# Mutating a nanobody against a Tenacibaculum DUF4174 protein

The target is a DUF4174 domain-containing protein from an unclassified Tenacibaculum, and the sequence used here may be just one domain of it.

Target sequence: MKNTVLIILFLAGIHQMFSQELDLPEYEWKNRVVLIITNGNSSLRKQQLYELHSSLREFEERKLAFFEIQPQRYRRISLKLKTENQDNWIYSEQPYEKYKSKKSKFKVLLIGLDGGIKNKRTKKIFTQKELFSIIDGMPMRRRELKRNH

Starting binder, a nanobody (VHH) of 126 residues: QVQLVESGGGLVQAGGSLRLSCAASGRTSSIERMGWFRQAQGKEREFVATILLSDGRTYYTNSVKGRFTISRDDATNTVYLQMNSLKPEDTAIYYCAARTRPREDRNGLDSATIYWGQGTQVTVSS

In silico complex, binder last:
């Protein structure tokens, strides 16, 4: 009984009971990251998620990874599926508490390859065109566009 | 402010091994991350491996996992890339990179500086 309880707690801690923090250092130098921090299903949330439904090639070329963070869960958004049909939530309160806005139920952060926060919004979404324009001006993006033959 | 010098490149047969070194000098106390990129002929520079200097966590691009190991020498501000089971597709110029602590501006936006070495050629023949 005690050993069985210890084994169950250990397994649950690995898969279910650990409060898992979003590990942004894993993505630094691999991806540019957009964090979509939402609480509730506001018009801004719906609009921002809608912007992800096309331009897969352009998103992949810029190494974009999209995450949605809610008060008790977060996910990496698959660009190949509709966002509302995705069931890949990781349950944790820590990402929301880390990145939330004190006054708004909607916030979006754009994080460059260097791990720095490059832009943020609470009252407006990022359109695809805006994201591409901002990213294409970044030093590491300009380096990516310089190719050897 | 930070200078990076790579060494250890060369010509090696497929299946062989090389060890790259990158020595950092200058204002190294602000460096939080070091790592390696590579650029093959006609391709964009791509991420290979990185190590966080605060806690030693390592991250790799998928194509090198299990074959490459990044490590550091705490005393000398040097990082190493041990490259085993080399393949012809690993042929590239390998660049050392260091990222310094971000500086937050008055708008709450972060900027970090990335320093680059001049590169060392690795050629894997079949």
């Amino acid at each position: 009984m005690k050993n069985t309880v210890l084994i169950i707690l250990f397994l649950a801690g690995i898969h279910q009971m650990f409060s898992q923090e979003l590990d942004l250092p894993e993505y630094e130098w691999k991806n540019r990251v957009v964090l979509i921090i939402t609480n509730g299903n506001s018009s801004l949330r719906k609009q921002q998620l809608y912007e992800l439904h096309s331009s897969l090639r352009e998103f992949e070329e810029r190494k974009l990874a999209f995450f949605e963070i809610q008060p008790q869960r977060y996910r990496r958004i698959s660009l190949k599926l509709k966002t509302e049909n995705q069931d890949n939530w990781i349950y944790s309160e820590q990402p929301y508490e880390k990145y939330k806005s004190k006054k708004s139920k909607f916030k979006v952060l754009l994080i460059g390859l260097d791990g720095g926060i490059k832009n943020k919004r609470t009252k407006k979404i990022f359109t695809q065109k805006e994201l591409f324009s901002i990213i294409d001006g970044m030093p590491m993006r300009r380096r990516e566009l310089k190719r050897n033959h | 402010q930070v200078q990076l010098v790579e060494s250890g490149g060369g010509l090696v047969q497929a299946g062989g091994s090389l060890r790259l070194s990158c020595a950092a000098s200058g204002r190294t106390s602000s460096i939080e991350r070091m790592g390696w990129f590579r650029q093959a002929q006609g391709k964009e520079r791509e991420f290979v491996a990185t190590i966080l200097l605060s806690d030693g966590r390592t991250y790799y691009t998928n194509s090198v996992k299990g074959r490459f190991t990044i490590s550091r020498d705490d005393a000398t501000n040097t990082v190493y890339l041990q490259m085993n089971s080399l393949k012809p597709e690993d042929t590239a110029i390998y660049y050392c990179a260091a990222r310094t602590r971000p500086r937050e501006d008055r708008n709450g936006l972060d900027s970090a500086t990335i320093y680059w070495g001049q590169g060392t050629q690795v050629t894997v023949s079949s």

The site on the target includes a stretch from D23 to K30, where P25 and W29 lie among charged residues, and a loop and strand running from D114 to K120. The target's helical M140 and R143 also face the binder. Numbering is sequential along each chain and follows no antibody scheme.

All structures and outcomes here are computed rather than measured, with effects on binding inferred from models of the complex. Each round mutates the incumbent, meaning the best design so far, and compares the variant with it. Mutations are always in the binder, whose three variable loops are called CDR1, CDR2 and CDR3.

## The target's D23 to K30 stretch

Q: Does Y59F favour binding or disfavour it?

A: Neither, the prediction suggests, so the starting design remains the incumbent. In CDR2, Y59 rests against the target's P25 and E26 and hydrogen bonds to its D23. Phenylalanine keeps the ring contacts but lacks the hydroxyl for that bond. The bond appears to add little, perhaps because water can satisfy the same groups.

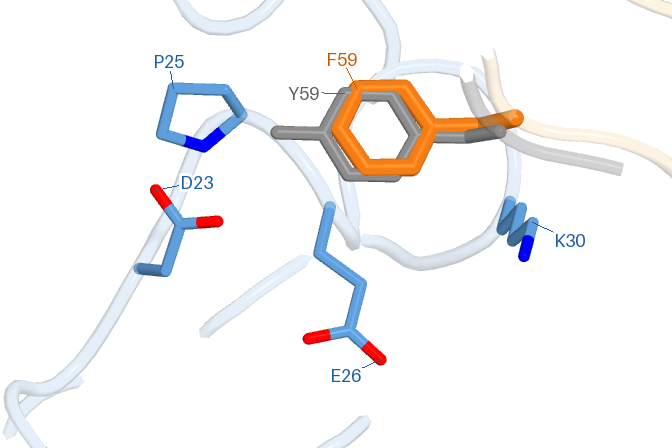
Y59F beside target D23, P25, E26 and K30, with the old side chain gray, the new one orange and target residues blue. Throughout, dashed lines are the polar contacts of just the one model drawn; the text goes by what most predictions agree on, which may be fewer bonds.

Q: Does the R33H variant hold on to the target more tightly?

A: Seemingly not; its predicted grip loosens greatly, and R33 stays. This CDR1 arginine forms a salt bridge with target E28, hydrogen bonds to the backbone of target P25 and lies against E28 and W29. The variant cannot be placed reliably on the target. Histidine is shorter and usually neutral, so it probably lacks both the reach and the charge required.

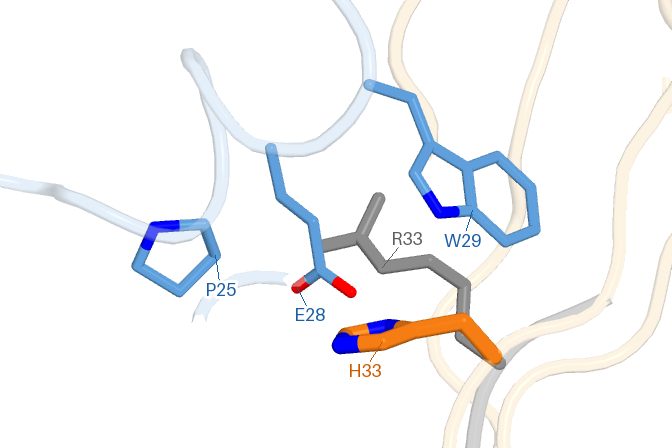
R33H overlaid on the earlier design's pose, with target P25, E28 and W29.

## CDR2 and CDR3 across the site

Q: If T50W and L109D went into the binder together, would the complex be more or less stable?

A: Far less stable, by prediction, and neither is kept. In the incumbent, T50 of CDR2 touches target W29, while L109 of CDR3 lies along target K118, N119 and K120. No dependable arrangement emerges for the variant. Tryptophan may crowd W29, and aspartate may sacrifice leucine's nonpolar packing, but this round cannot separate their effects.

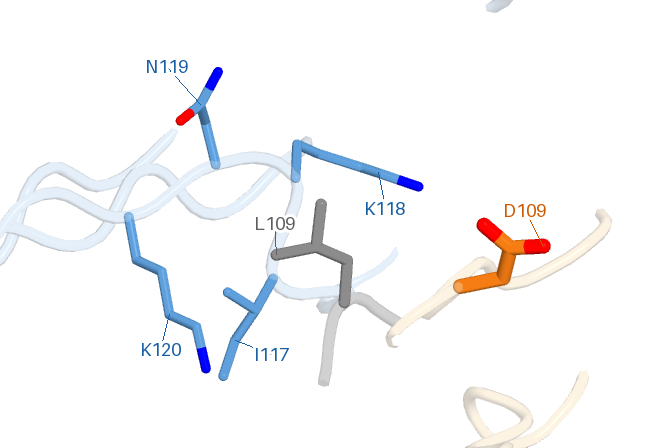
L109D superimposed on the earlier design's pose, with target I117, K118, N119 and K120.

Q: Does combining R57K with I114D leave binding unchanged?

A: No, predicted binding falls sharply, and both are discarded. The binder's R57, in CDR2, forms a salt bridge with target D23, and its I114, in CDR3, contacts target D114 and M140. The variant's position is too uncertain to read contacts from. Lysine keeps the charge with less reach, while the new aspartate could repel the target's D114. Either or both may be responsible.

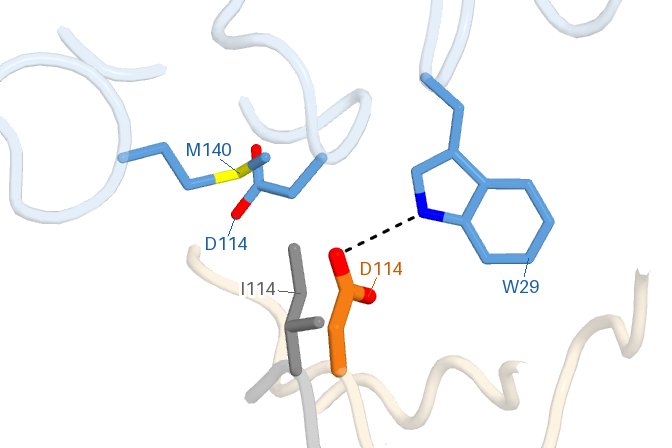
The binder's I114D mutation, with target W29, D114 and M140.

Q: Does Y59F together with D110E favour binding or disfavour it?

A: It favours predicted binding, and the double mutant becomes the incumbent. F59 again gives up the bond to target D23. In CDR3, D110 packs against target G116 and I117 and pairs with I117 backbone to backbone. E110 loses the I117 packing but keeps the rest, adding a hydrogen bond to the I117 backbone and another from its own backbone to target K118. Nearby, target D114 gains a bond from the backbone of binder A112 and loses contact with binder I114.

Since Y59F alone makes little difference, D110E is the likely source of the gain, perhaps through its longer reach.

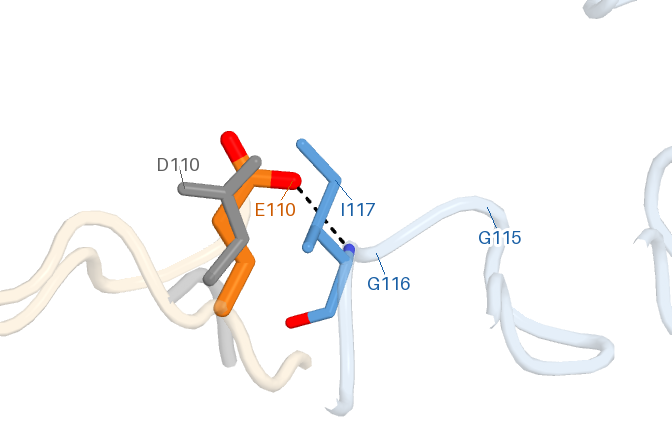
D110E beside target G115, G116 and I117.

Q: Does the S111N variant hold the target more tightly?

A: Seemingly not; its modelled grip stays similar, so S111 remains. This CDR3 serine only grazes target D114 and K118. Asparagine makes a hydrogen bond to K118, and binder L52 settles against target P25. A new polar bond may do little more than repay the cost of displacing water.

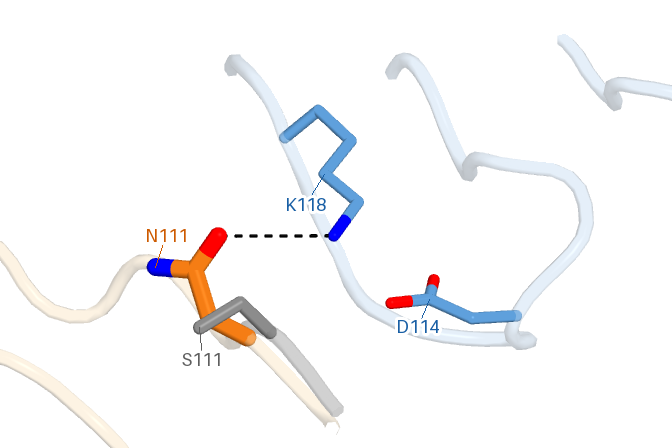
S111N with target D114 and K118.

## Around the target's W29 and P25

Q: If T50S went into the binder, would the complex be more or less stable?

A: More stable, according to the prediction, and S50 joins the incumbent. Both threonine and serine contact target W29 from CDR2, but serine has one methyl group fewer. Elsewhere, binder K65 no longer sits close to the similarly charged target K30. The smaller residue may let W29 settle more comfortably, and reduced repulsion may also help.

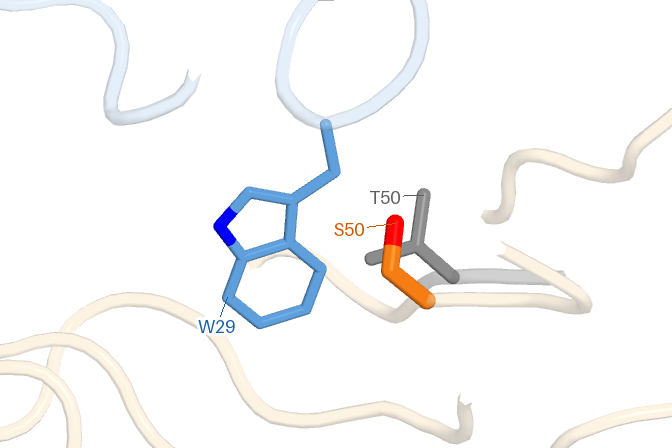
T50S next to target W29.

Q: Does G35I leave binding unchanged?

A: No, computed binding goes down, and glycine stays. G35, in CDR1, hardly meets target W29. Isoleucine packs against that ring, as binder I114 now does too, but binder R33 loses its bond to the target's P25 backbone and its packing on E28 and W29. Binder K65 also moves back near target K30. The added bulk seems to displace contacts worth more than those it creates.

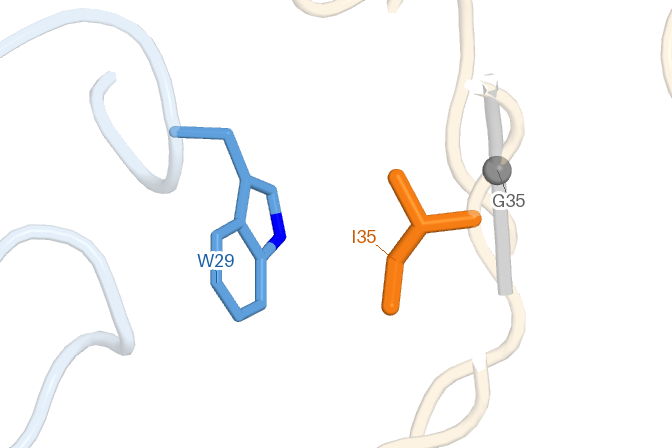
G35I alongside target W29.

Q: Does L52I favour binding or disfavour it?

A: Neither, it seems from the model, and the incumbent stands. Its L52, in CDR2, has no consistent contact with the target, and isoleucine merely brushes target P25. Moving the branch point of such a loosely engaged side chain apparently matters little.

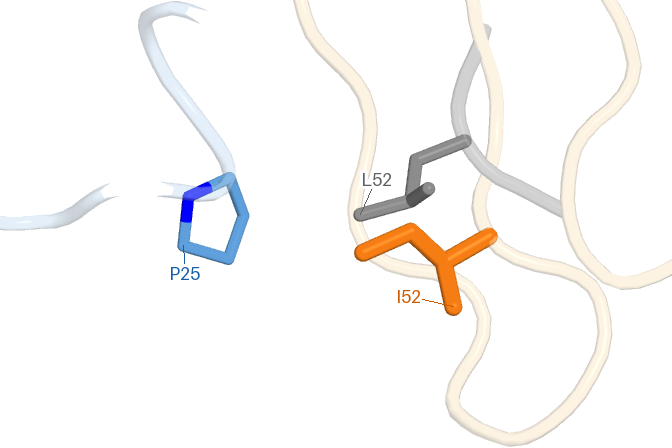
L52I near target P25.

## The target's K118 to K120 strand

Q: Does the L109Y variant hold on more tightly?

A: Apparently not; its predicted grip is much the same, and L109 is retained. In the incumbent, this CDR3 leucine lies against target K118 and N119. Tyrosine extends the packing to K120 and hydrogen bonds to N119, but the backbone of binder N107 loses its bond to target K120. The gains and the loss may roughly cancel.

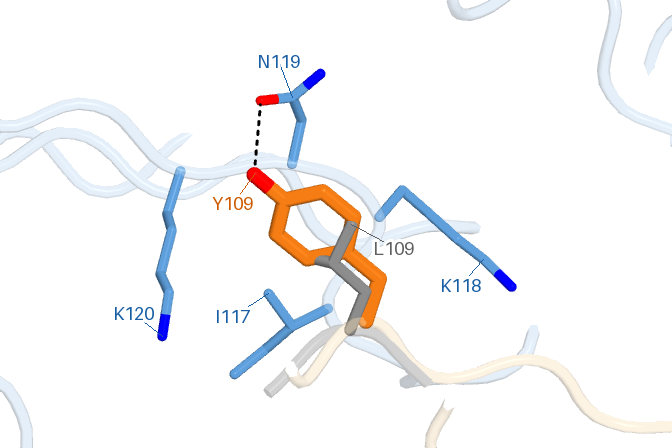
L109Y with target I117, K118, N119 and K120.

## Facing the target's D23, E28 and W29

Q: With R57F in the binder, would the complex be more or less stable?

A: Less stable, in the model, so R57 stays. Phenylalanine removes the salt bridge between CDR2 and target D23 and finds no lasting contact of its own. Binder L109 gains packing on target K120, evidently without making up the difference. Unlike the hydrogen bond from binder Y59, this charged link to D23 appears to matter.

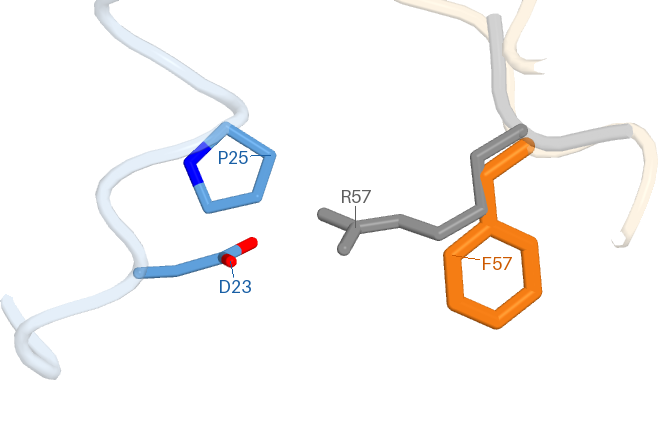
R57F beside target D23 and P25.

Q: Does R33Y leave binding unchanged?

A: No, predicted binding drops steeply, and the mutation is set aside. Tyrosine still rests on target E28 and W29 from CDR1, but loses arginine's salt bridge to E28 and its bond to the P25 backbone. In the binder's framework, F37 parts from target M140 and R45 from target R143, although the latter also separates like charges. Taken with R33H, this suggests that a ring cannot replace arginine's charge and hydrogen bonding here.

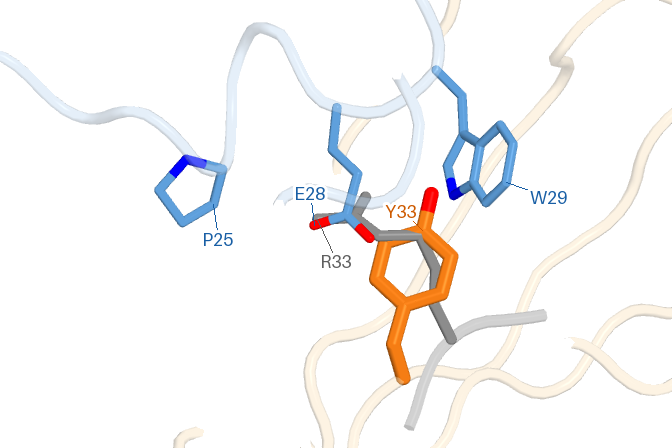
R33Y with target P25, E28 and W29.

Q: Does S50Y favour binding or disfavour it?

A: It strongly disfavours predicted binding, and S50 remains. Serine fits against target W29, whereas the tyrosine variant has no trustworthy placement. Limited room at this CDR2 position would explain why serine outperforms threonine and why tyrosine fares so poorly. It would also fit the earlier double mutant containing T50W.

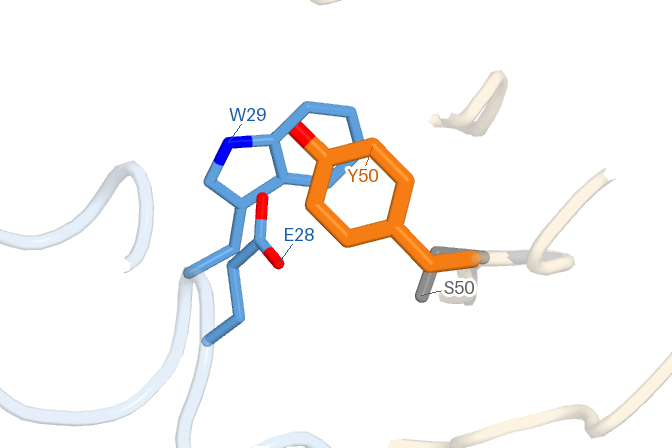
S50Y laid over the earlier design's pose, with target W29.

## CDR3 and the target's D114 to K120 segment

Q: Does the I114V variant hold the target more tightly?

A: Seemingly not; its computed grip stays similar, and the binder keeps I114. This CDR3 isoleucine packs against target M140, while the shorter valine only skims M140 and W29. Hydrogen bonds appear from binder Q39 to target K146 and N148, and from binder Q41 to target H149. These involve the target's possibly mobile chain end and bring no clear net benefit.

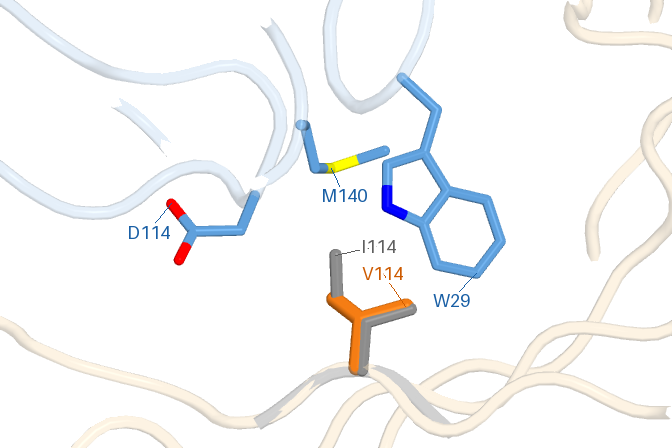
The binder's I114V mutation, with target W29, D114 and M140.

Q: If P102Y went into the binder, would the complex be more or less stable?

A: More stable, by prediction, and this variant becomes the incumbent. P102, in CDR3, makes no sustained contact with the target. Tyrosine lies across target D114, G115 and G116 and hydrogen bonds to the D114 backbone, though binder R99 stops packing on target W29. Glycines leave their backbone accessible, so this loop plausibly suits a flat ring with a polar tip.

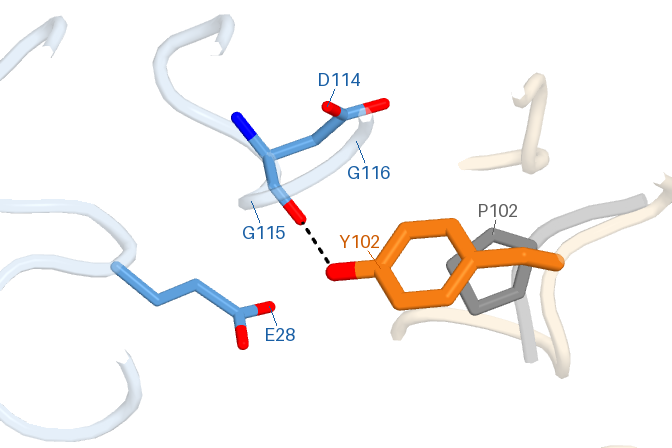
P102Y with target E28, D114, G115 and G116.

Q: Does E110N leave binding unchanged?

A: Yes, predicted binding is essentially unchanged, and E110 stays. Asparagine preserves this CDR3 position's hydrogen bonds to target I117 and K118 and its contact with G116. It loses packing on I117, which binder L109 picks up. Because asparagine is neutral and about as short as the original aspartate, the bonding pattern appears to count for more than charge or length.

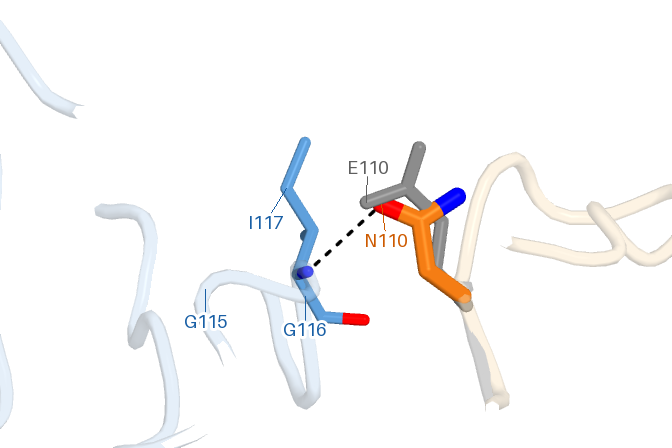
E110N beside target G115, G116 and I117.

Q: Does G108L favour binding or disfavour it?

A: It disfavours modelled binding heavily, and G108 is kept. This CDR3 glycine has only glancing contact with target I117 and K120, and the variant yields no reliable complex, so the contacts do not explain the loss. Glycine may allow a backbone turn or a close approach that leucine cannot.

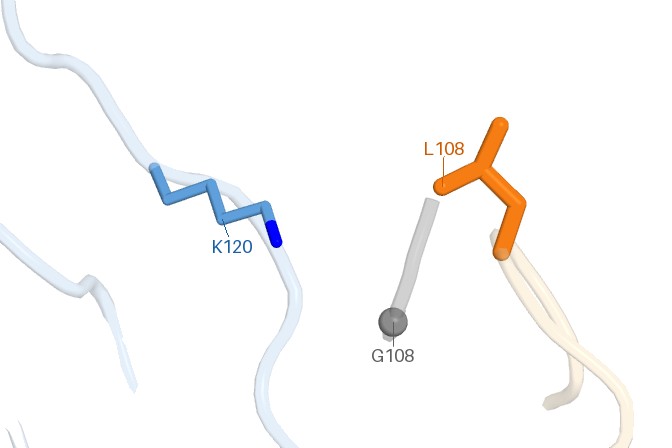
G108L overlaid on the earlier design's pose, with target K120.

## The interface as a whole

The best design carries T50S, Y59F, P102Y and D110E. It is predicted to bind far better than the starting nanobody, and its interface is modelled with confidence.

Final sequence: QVQLVESGGGLVQAGGSLRLSCAASGRTSSIERMGWFRQAQGKEREFVASILLSDGRTFYTNSVKGRFTISRDDATNTVYLQMNSLKPEDTAIYYCAARTRYREDRNGLESATIYWGQGTQVTVSS

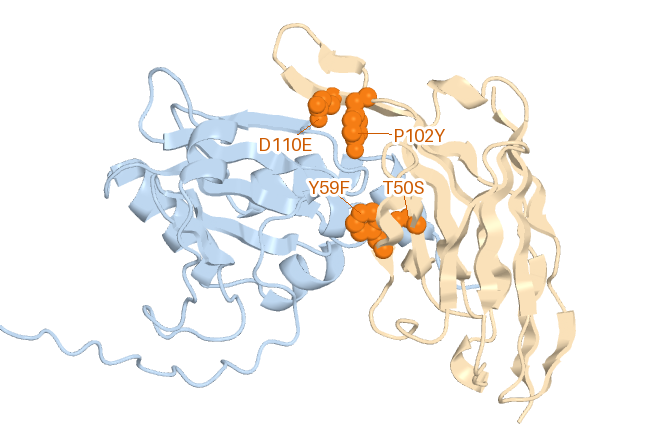
The whole final complex, with the target pale blue, the binder pale orange and side chains that differ from the start as orange spheres.

Along the target's D23 to K30 stretch, the predictions favour positive partners for acidic residues: binder R33 for target E28 and binder R57 for target D23. Binder R99 also pairs with E28, and binder F37, F47 and A97 surround target W29, though none of these is tested by mutation. Beside W29, small binder residues do best, with serine at 50 and glycine at 35. Either tyrosine or phenylalanine serves at binder position 59.

Along the target's D114 to K120 segment, the predictions favour a CDR3 that engages the backbone, with tyrosine at 102 covering the glycine loop and glutamate or asparagine at 110 bonding to target I117 and K118. Leucine or tyrosine suits binder position 109, while 108 is best left as glycine.

The changes to avoid, by these predictions, are rings in place of binder R33 or R57 and bulky side chains at 35, 50 or 108. Aspartate at binder position 109 or 114 is suspect, but is seen only alongside another mutation. New contacts appear most useful when they leave the existing salt bridges and backbone hydrogen bonds intact.